# A minibinder against a Roseovarius SRPBCC family protein

The binder covers a largely hydrophobic helical patch on its target, an SRPBCC family protein from an unclassified Roseovarius, and reaches across to arginines on a neighbouring strand. All structures and binding outcomes here are computed, and none is measured in a laboratory.

Target sequence: MQFKGREDIEAPIDQVFAEITDFKRFERGAMRRGADVQRTDTMAEPGVGMTWQSRFKLRGRMRDLSLRLCELDPPNGIVLGAEAATVEALMRVELVSLSRARTRLSVDLGITPRNLAGRLMIQSMKLAKGNLSKRFNLRLAEYAMDVENRHKRTA

Starting design, 63 residues: MMTLKEFLDYDNNEELAKYFGRKGKFTIQEKIEYYDNKRGITYEDLIESLSEEEKKDLLKRME

Predicted complex (target, then binder):
Amino acid sequence: MQFKGREDIEAPIDQVFAEITDFKRFERGAMRRGADVQRTDTMAEPGVGMTWQSRFKLRGRMRDLSLRLCELDPPNGIVLGAEAATVEALMRVELVSLSRARTRLSVDLGITPRNLAGRLMIQSMKLAKGNLSKRFNLRLAEYAMDVENRHKRTA
Amino acid sequence: MMTLKEFLDYDNNEELAKYFGRKGKFTIQEKIEYYDNKRGITYEDLIESLSEEEKKDLLKRME
Repeated sequence: MQFKGREDIEAPIDQVFAEITDFKRFERGAMRRGADVQRTDTMAEPGVGMTWQSRFKLRGRMRDLSLRLCELDPPNGIVLGAEAATVEALMRVELVSLSRARTRLSVDLGITPRNLAGRLMIQSMKLAKGNLSKRFNLRLAEYAMDVENRHKRTA
Repeated sequence: MMTLKEFLDYDNNEELAKYFGRKGKFTIQEKIEYYDNKRGITYEDLIESLSEEEKKDLLKRME
């Protein structure tokens, strides 16, 4: 099951790449929203092999999520992997320079089942895909605006 | 918890008809959409209550 989104950001590609790899900002944002997020690796610097464990509430249930940084390709993008109880996900974030001051951010989120319960969950998600896609694209648009606004303040 | 048979036999046409905007019989997929969107986490509770064999049977009905 796939979700895809694209946003054009009025910022240079190196700035957008710095934003999408600012993992501490993402960690703080998740904690402000009530999630428990912890690094589970011992790496001093960001890189492939970084891992996280998170616990958060979604749709009335406490969820556990393991995350890992699978690919890091400055300034072109990253790949993140995630694993939950019944499903796993792979998120590819790609950046393309449109001009010196403009960057295209593309996100491809793939979700696959781990077991029979996961297959049943994905069938339910397929029925609601229109709504889930709208929420995915709205959140991507909000993130892109935040990145652009932060760049304006520091440019 | 609702059994698999109870879930599949759930046939409250008034609630389903309001949700989908039509009358008639509803598919298993439509009933699941209703449960997931209107009854909160009832579908996840159902899945948790099923044996592995019951999960296989439900999945075959949905595919």

Binder helices 4 and 5 lie against the target's Leu116, Ala117, Leu120 and Met121, while helix 3 reaches target Leu127. Acidic binder side chains pair with the surrounding arginines. Every swap is in the binder, and each step begins from the running best, initially the starting design.

## Step 1

The swaps are aspartate 36 to glutamine, glutamate 52 to lysine and lysine 55 to glutamate. Asp36 pairs with target Arg59, Glu52 grazes target Leu116, and Lys55 lies across target Leu116, Ala117 and Leu120. The variant is a poorer predicted binder, with no reliable placement on the target. Glutamate may cover the hydrophobic patch less well than lysine's longer carbon chain.

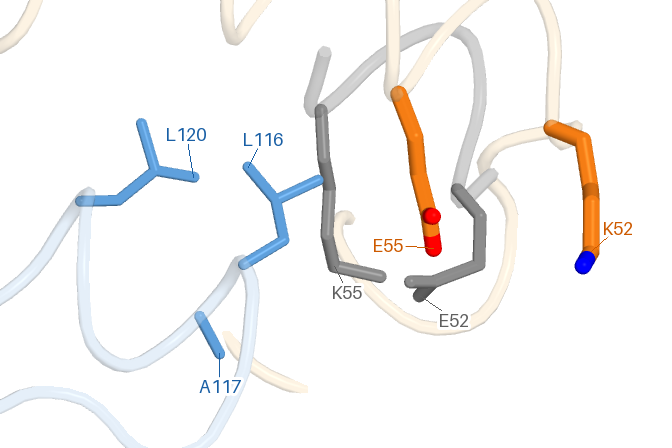
Lysine 55 to glutamate and glutamate 52 to lysine beside target Leu116, Ala117 and Leu120, with old side chains gray, new ones orange and target residues blue. Throughout, dashed lines are the polar contacts of just the one model drawn; some don't hold up in repeat predictions, and the text doesn't count them.

## Step 2

This step changes isoleucine 32 to threonine, isoleucine 41 to tyrosine and leucine 59 to methionine. Ile32 touches target Leu127, loop residue Ile41 has no lasting contact, and Leu59 meets target Arg119 and Leu120. The set is predicted to destabilize the complex greatly. Its new contacts are uncertain, though threonine offers less hydrophobic surface than isoleucine.

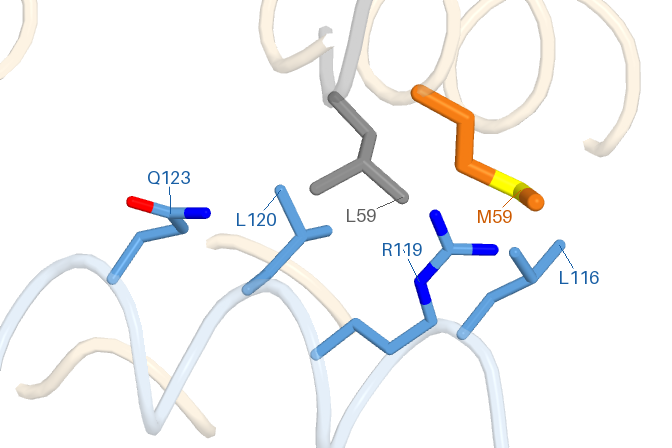
Leucine 59 to methionine, overlaid on the earlier pose near target Arg119 and Leu120.

## Step 3

Aspartate 45 to tyrosine comes with leucine 58 to methionine and methionine 62 to asparagine. The old residues contact target Arg61, Leu120 and Gln123, respectively. Together the swaps are predicted to be very damaging. No dependable pose emerges, but losing the charge that pairs with target Arg61 may contribute.

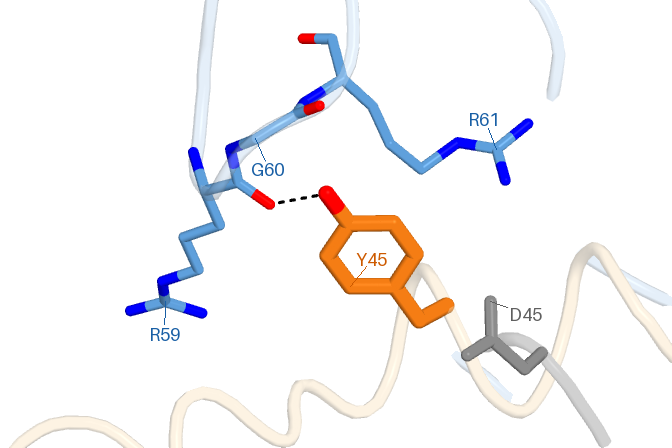
Aspartate 45 to tyrosine beside target Arg59, Gly60 and Arg61.

## Step 4

Here the swaps are glutamate 33 to asparagine, tyrosine 43 to alanine and leucine 59 to glutamine. Glu33 has no steady partner, and Leu59 rests on target Arg119 and Leu120. Tyr43, in helix 4, sits against target Leu120, Met121 and Ser124 and hydrogen-bonds to that leucine's backbone. The result is a poorer predicted binder. Its placement is unclear, plausibly because both a ring and a hydrophobic leucine are gone.

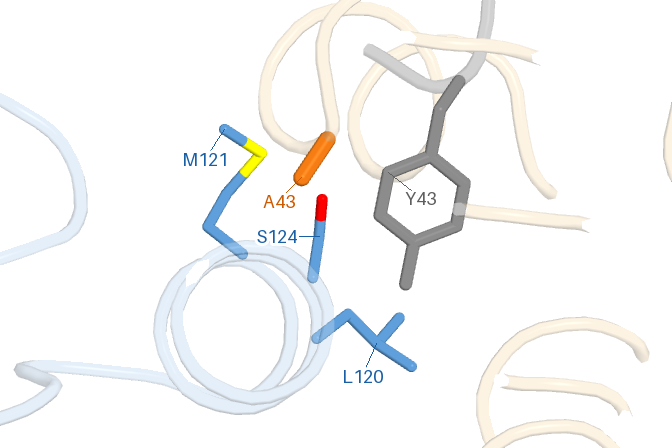
Tyrosine 43 to alanine, overlaid on the earlier pose with target Leu120, Met121 and Ser124.

## Step 5

Helix 5 receives lysine 55 to leucine, lysine 56 to glutamate and leucine 58 to isoleucine. Between them, the originals cover target Leu116, Ala117 and Leu120. The changes are predicted to destabilize the complex. Without a trustworthy pose, a poor fit of the altered branching is only a guess.

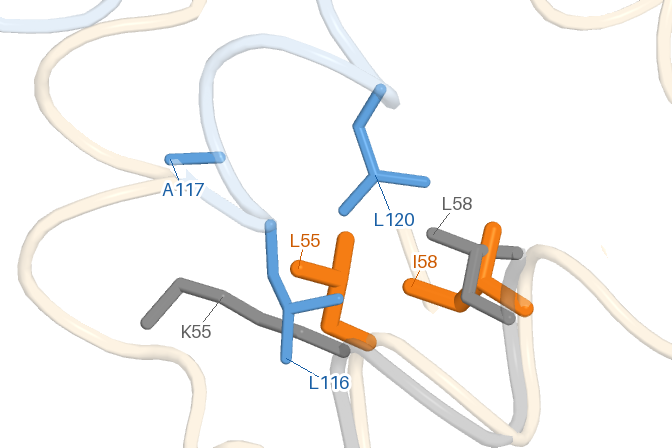
Lysine 55 to leucine and leucine 58 to isoleucine, overlaid on the earlier pose by target Leu116, Ala117 and Leu120.

## Step 6

Glutamine 29 to histidine joins glutamate 33 to phenylalanine and tyrosine 43 to isoleucine. Gln29 touches target Leu127, Glu33 has no regular contact, and Tyr43 bonds to target Leu120. This is a far poorer predicted binder, with no settled pose. Isoleucine, although hydrophobic, may not replace a flat ring.

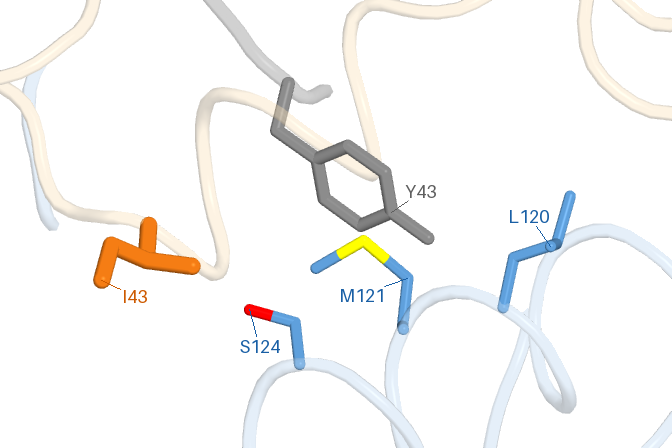
Tyrosine 43 to isoleucine, overlaid on the earlier pose with target Leu120, Met121 and Ser124.

## Step 7

The step tries glutamate 33 to leucine, isoleucine 41 to valine and isoleucine 47 to methionine. Of these, only Ile47 steadily touches the target, at Ala117, Leu120 and Met121. The combination is predicted to be damaging. New contacts cannot be assigned, but this central site may prefer compact isoleucine to flexible methionine.

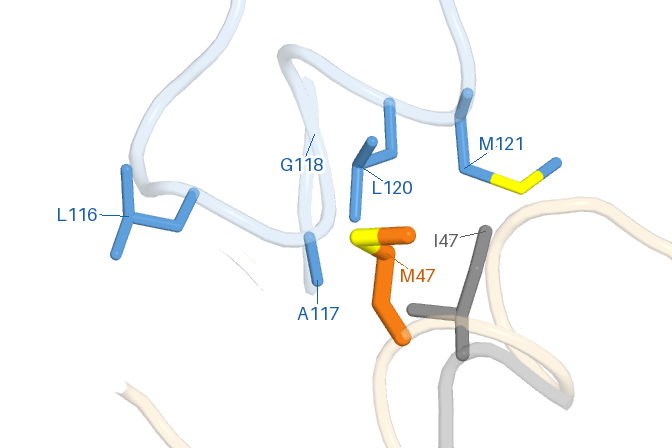
Isoleucine 47 to methionine, overlaid on the earlier pose near target Ala117, Leu120 and Met121.

## Step 8

The swaps are glutamate 48 to arginine, leucine 59 to isoleucine and methionine 62 to leucine. Glu48 pairs with target Arg61, while Leu59 and Met62 cover target Arg119, Leu120 and Gln123. A large destabilization of the complex is predicted. The pose is unreliable, though repulsion between the new arginine and target Arg61 is a plausible cause.

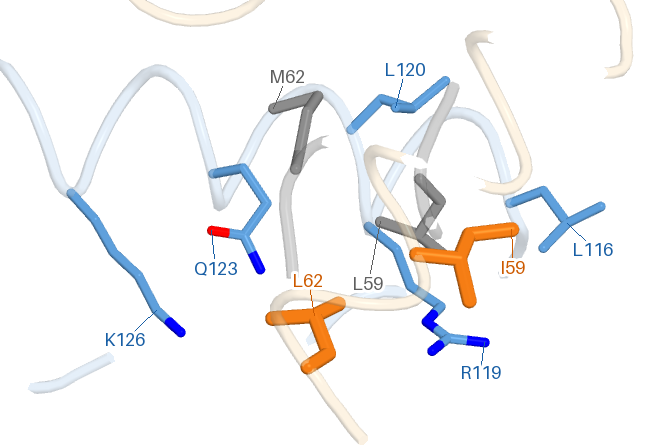
Leucine 59 to isoleucine and methionine 62 to leucine, overlaid on the earlier pose by target Arg119, Leu120 and Gln123.

## Step 9

Aspartate 36 to leucine comes with asparagine 37 to histidine and tyrosine 43 to phenylalanine. Asp36 forms a salt bridge with target Arg59, Asn37 has no steady partner, and Tyr43 hydrogen-bonds to target Leu120. The set is predicted to be highly advantageous and becomes the running best.

Phe43 keeps the ring against target Leu120, Met121 and Ser124 but loses the hydrogen bond. Neither Leu36 nor His37 holds a target contact, so the contacts do not explain the gain. Leucine favors helices more than aspartate does and might steady helix 3, but no single swap can be credited.

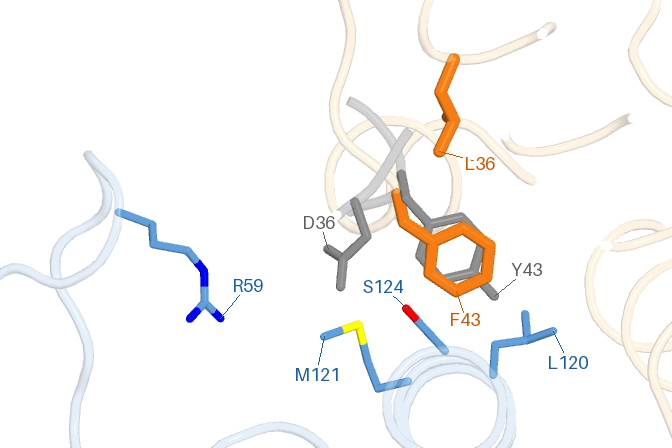
Tyrosine 43 to phenylalanine and aspartate 36 to leucine with target Arg59, Leu120, Met121 and Ser124.

## Step 10

This step changes threonine 42 to aspartate, glutamate 44 to aspartate and glutamate 52 to arginine. Thr42 and Glu52 only brush the target, whereas Glu44 bridges target Arg61 and Arg63 and leans on target Met121. The variant is a much poorer predicted binder.

Asp44 pairs with target Arg59 and Arg63, and the other new residues remain marginal. Binder Phe43 and Ile47 both lose target Met121, suggesting that the shorter acid may shift helix 4 away from it.

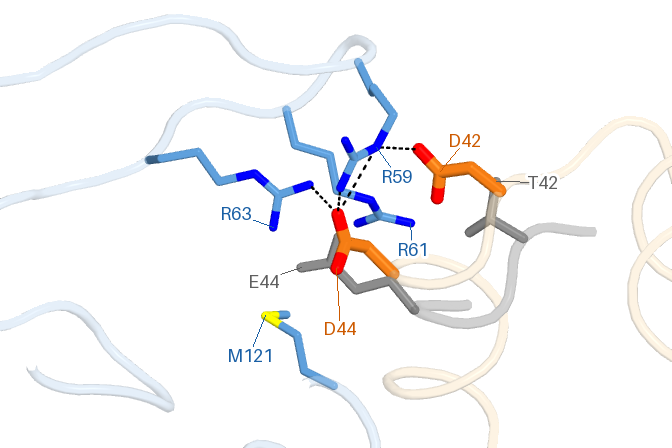
Glutamate 44 to aspartate and threonine 42 to aspartate among target Arg59, Arg61, Arg63 and Met121.

## Step 11

Glutamate 30 to tyrosine joins phenylalanine 43 to methionine and lysine 55 to methionine. Glu30 has no stable contact, while Phe43 and Lys55 both touch target Leu120 and its neighbours. The swaps are predicted to destabilize the complex.

Both methionines keep their predecessors' partners. Binder Tyr30 and Glu33 take over target Leu127 from Gln29, and the binder's tail gains contact with target Gln123 and Ser124. However, Glu44 loses its salt bridge to target Arg61, which may outweigh the added packing.

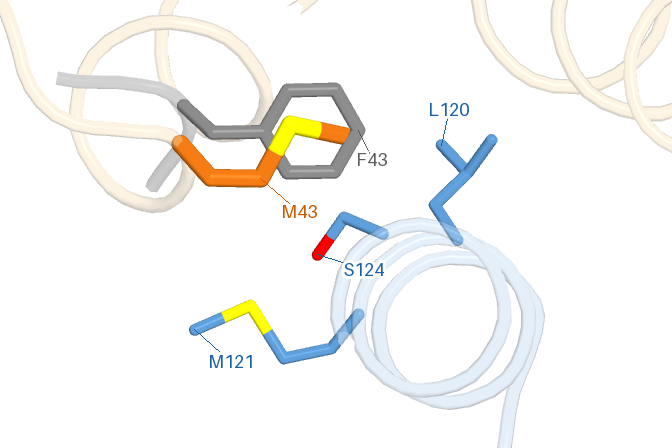
Phenylalanine 43 to methionine beside target Leu120, Met121 and Ser124.

## Step 12

The swaps are glutamine 29 to lysine, leucine 59 to methionine and methionine 62 to proline. Gln29 touches target Leu127, Leu59 target Arg119 and Leu120, and Met62 target Gln123. The predicted effect is severely damaging, and the binder has no clear placement. Proline lacks a backbone hydrogen-bond donor and may disrupt the end of helix 5.

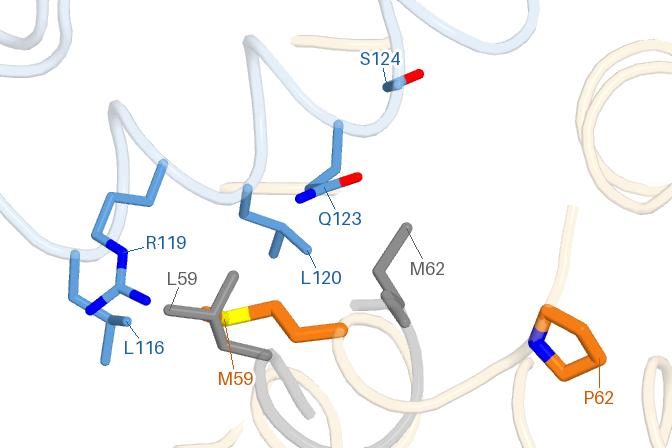
Leucine 59 to methionine and methionine 62 to proline near target Arg119, Leu120 and Gln123.

## Step 13

Next come glutamate 44 to aspartate, isoleucine 47 to leucine and lysine 55 to aspartate. Glu44 holds target Arg61 and Arg63, while Ile47 and Lys55 share target Ala117 and Leu120. The changes are predicted to destabilize the complex strongly. Contacts are unresolved, but aspartate may be too short at either position.

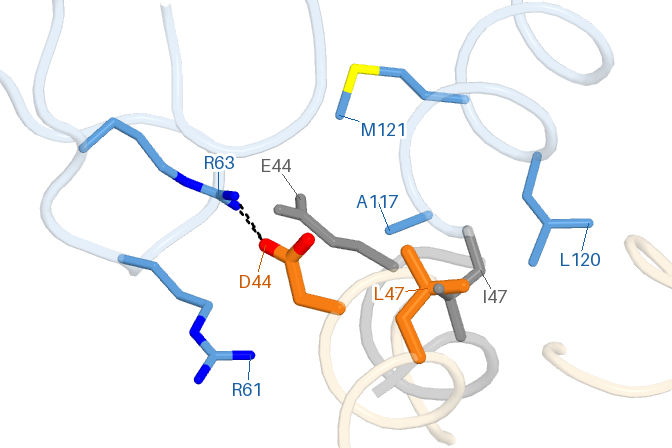
Glutamate 44 to aspartate and isoleucine 47 to leucine with target Arg61, Arg63, Ala117, Leu120 and Met121.

## Step 14

This step combines glutamate 44 to arginine, glutamate 48 to aspartate and lysine 55 to arginine. Both glutamates pair with target Arg61, and Lys55 lies on the hydrophobic patch. A far poorer predicted binder results, without a credible pose. Placing a positive charge opposite the target's arginines probably turns attraction into repulsion.

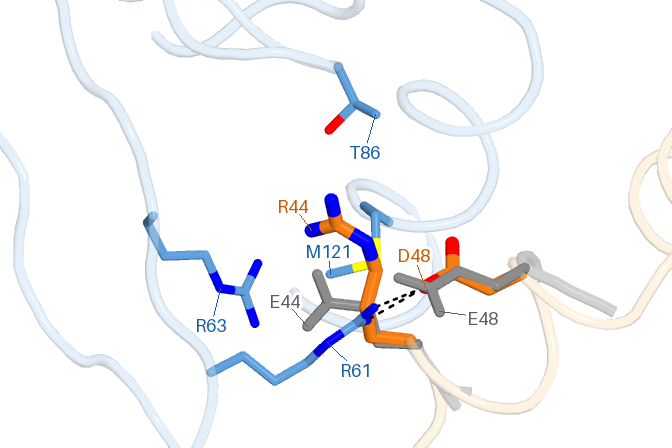
Glutamate 44 to arginine and glutamate 48 to aspartate near target Arg61, Arg63 and Met121.

## Step 15

Glutamine 29 to phenylalanine accompanies phenylalanine 43 to asparagine and lysine 55 to leucine. Gln29 meets target Leu127, and the other two flank target Leu120. The set is predicted to be very damaging. The geometry is uncertain, but small, polar asparagine probably cannot cover the surface that the ring does.

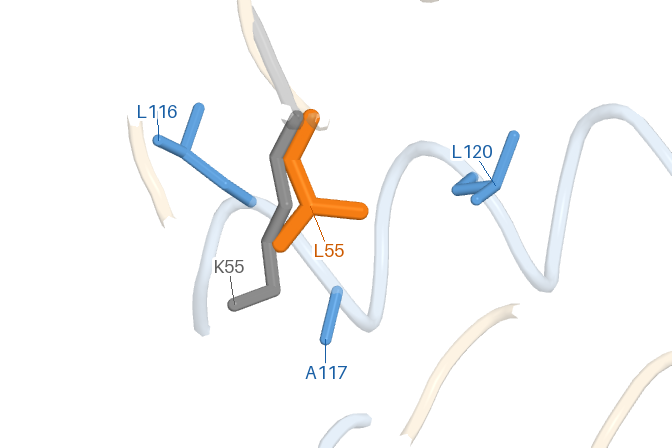
Lysine 55 to leucine beside target Leu116, Ala117 and Leu120.

## Step 16

The step tries glutamine 29 to arginine, glutamate 44 to alanine and leucine 59 to tyrosine. Gln29 touches target Leu127, Glu44 the strand arginines, and Leu59 target Arg119 and Leu120. The complex is predicted to be greatly destabilized, and no firm pose is found. Alanine cannot form salt bridges, and tyrosine may be too bulky for its site.

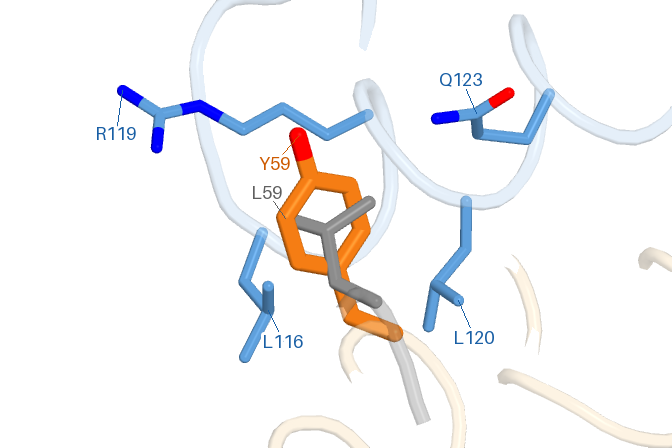
Leucine 59 to tyrosine among target Leu116, Arg119, Leu120 and Gln123.

## Step 17

The swaps are phenylalanine 43 to tyrosine, lysine 56 to arginine and leucine 59 to valine. Phe43 rests on target Leu120, Met121 and Ser124, Lys56 on target Leu116, and Leu59 on target Arg119 and Leu120. The variant is a better predicted binder and becomes the running best.

All these contacts persist, and Tyr43 regains the hydrogen bond to the backbone of target Leu120. That bond is a plausible contributor, though its effect cannot be separated from those of Arg56 and Val59.

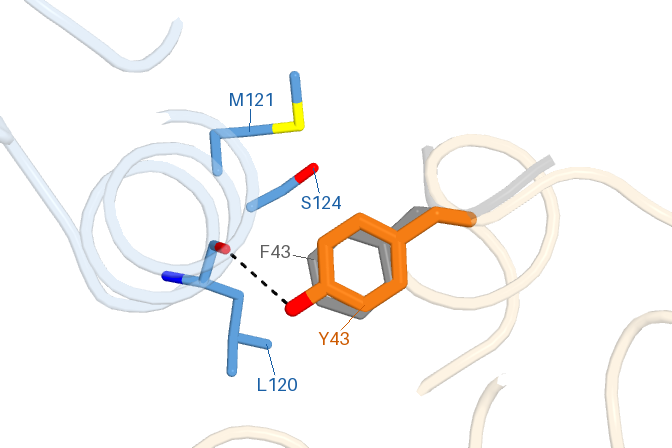
Phenylalanine 43 to tyrosine beside target Leu120, Met121 and Ser124.

## Step 18

Tyrosine 43 to phenylalanine comes with glutamate 44 to asparagine and lysine 55 to histidine. Tyr43 bonds to target Leu120, Glu44 pairs with target Arg61 and Arg63, and Lys55 covers the hydrophobic patch. This is a much poorer predicted binder, and its contacts are unclear. Since phenylalanine fits in step 9, suspicion falls mainly on the other two swaps.

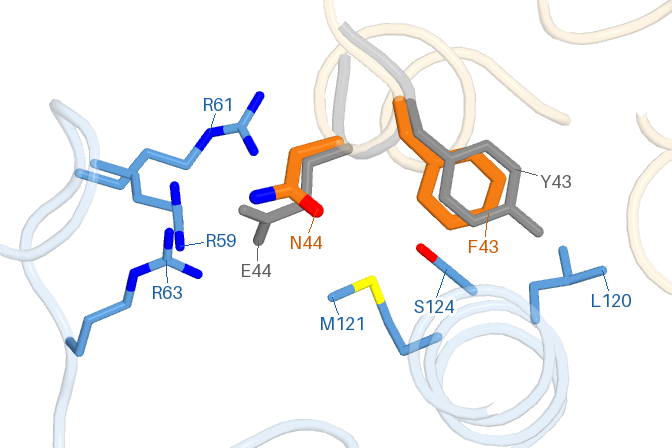
Tyrosine 43 to phenylalanine and glutamate 44 to asparagine, overlaid on the earlier pose with target Arg61, Arg63, Leu120 and Met121.

## The final design

The overall best comes from step 17: MMTLKEFLDYDNNEELAKYFGRKGKFTIQEKIEYYLHKRGITYEDLIESLSEEEKRDLVKRME

It carries aspartate 36 to leucine, asparagine 37 to histidine, lysine 56 to arginine and leucine 59 to valine. It is a far better predicted binder than the start, with a confidently modelled interface.

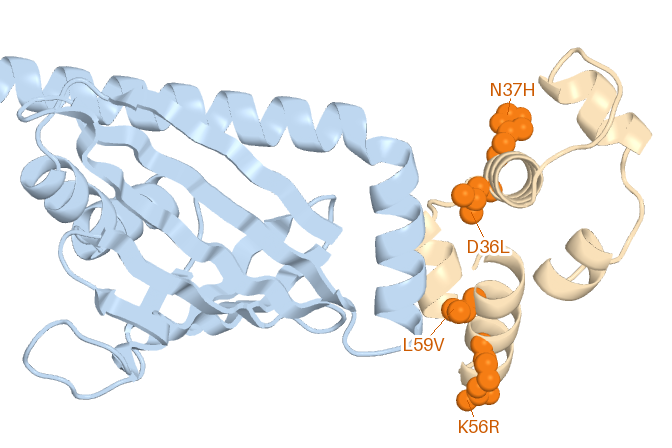
The final complex, with the target pale blue, the binder pale orange and side chains that differ from the start as orange spheres.

## What this target wants

The predictions favor close packing around target Leu120. That means an aromatic ring at binder position 43, with tyrosine adding a backbone hydrogen bond, plus isoleucine at 47, leucine at 58 and valine or leucine at 59. The long chains of Lys55 and of lysine or arginine at 56 cover target Leu116, while Gln29 and Met62 meet target Leu127 and Gln123.

At the rim, they favor acids. Binder Glu44 reaches target Arg61 and Arg63, Asp45 and Glu48 also pair with target Arg61, and Glu63 meets target Arg119. The salt bridge from position 36 appears dispensable.

Because the swaps come in groups, the warnings are inferences. The predictions argue against shortening, neutralizing or reversing the helix 4 acids, removing the ring at 43, replacing Ile47 or Lys55, and putting proline into helix 5.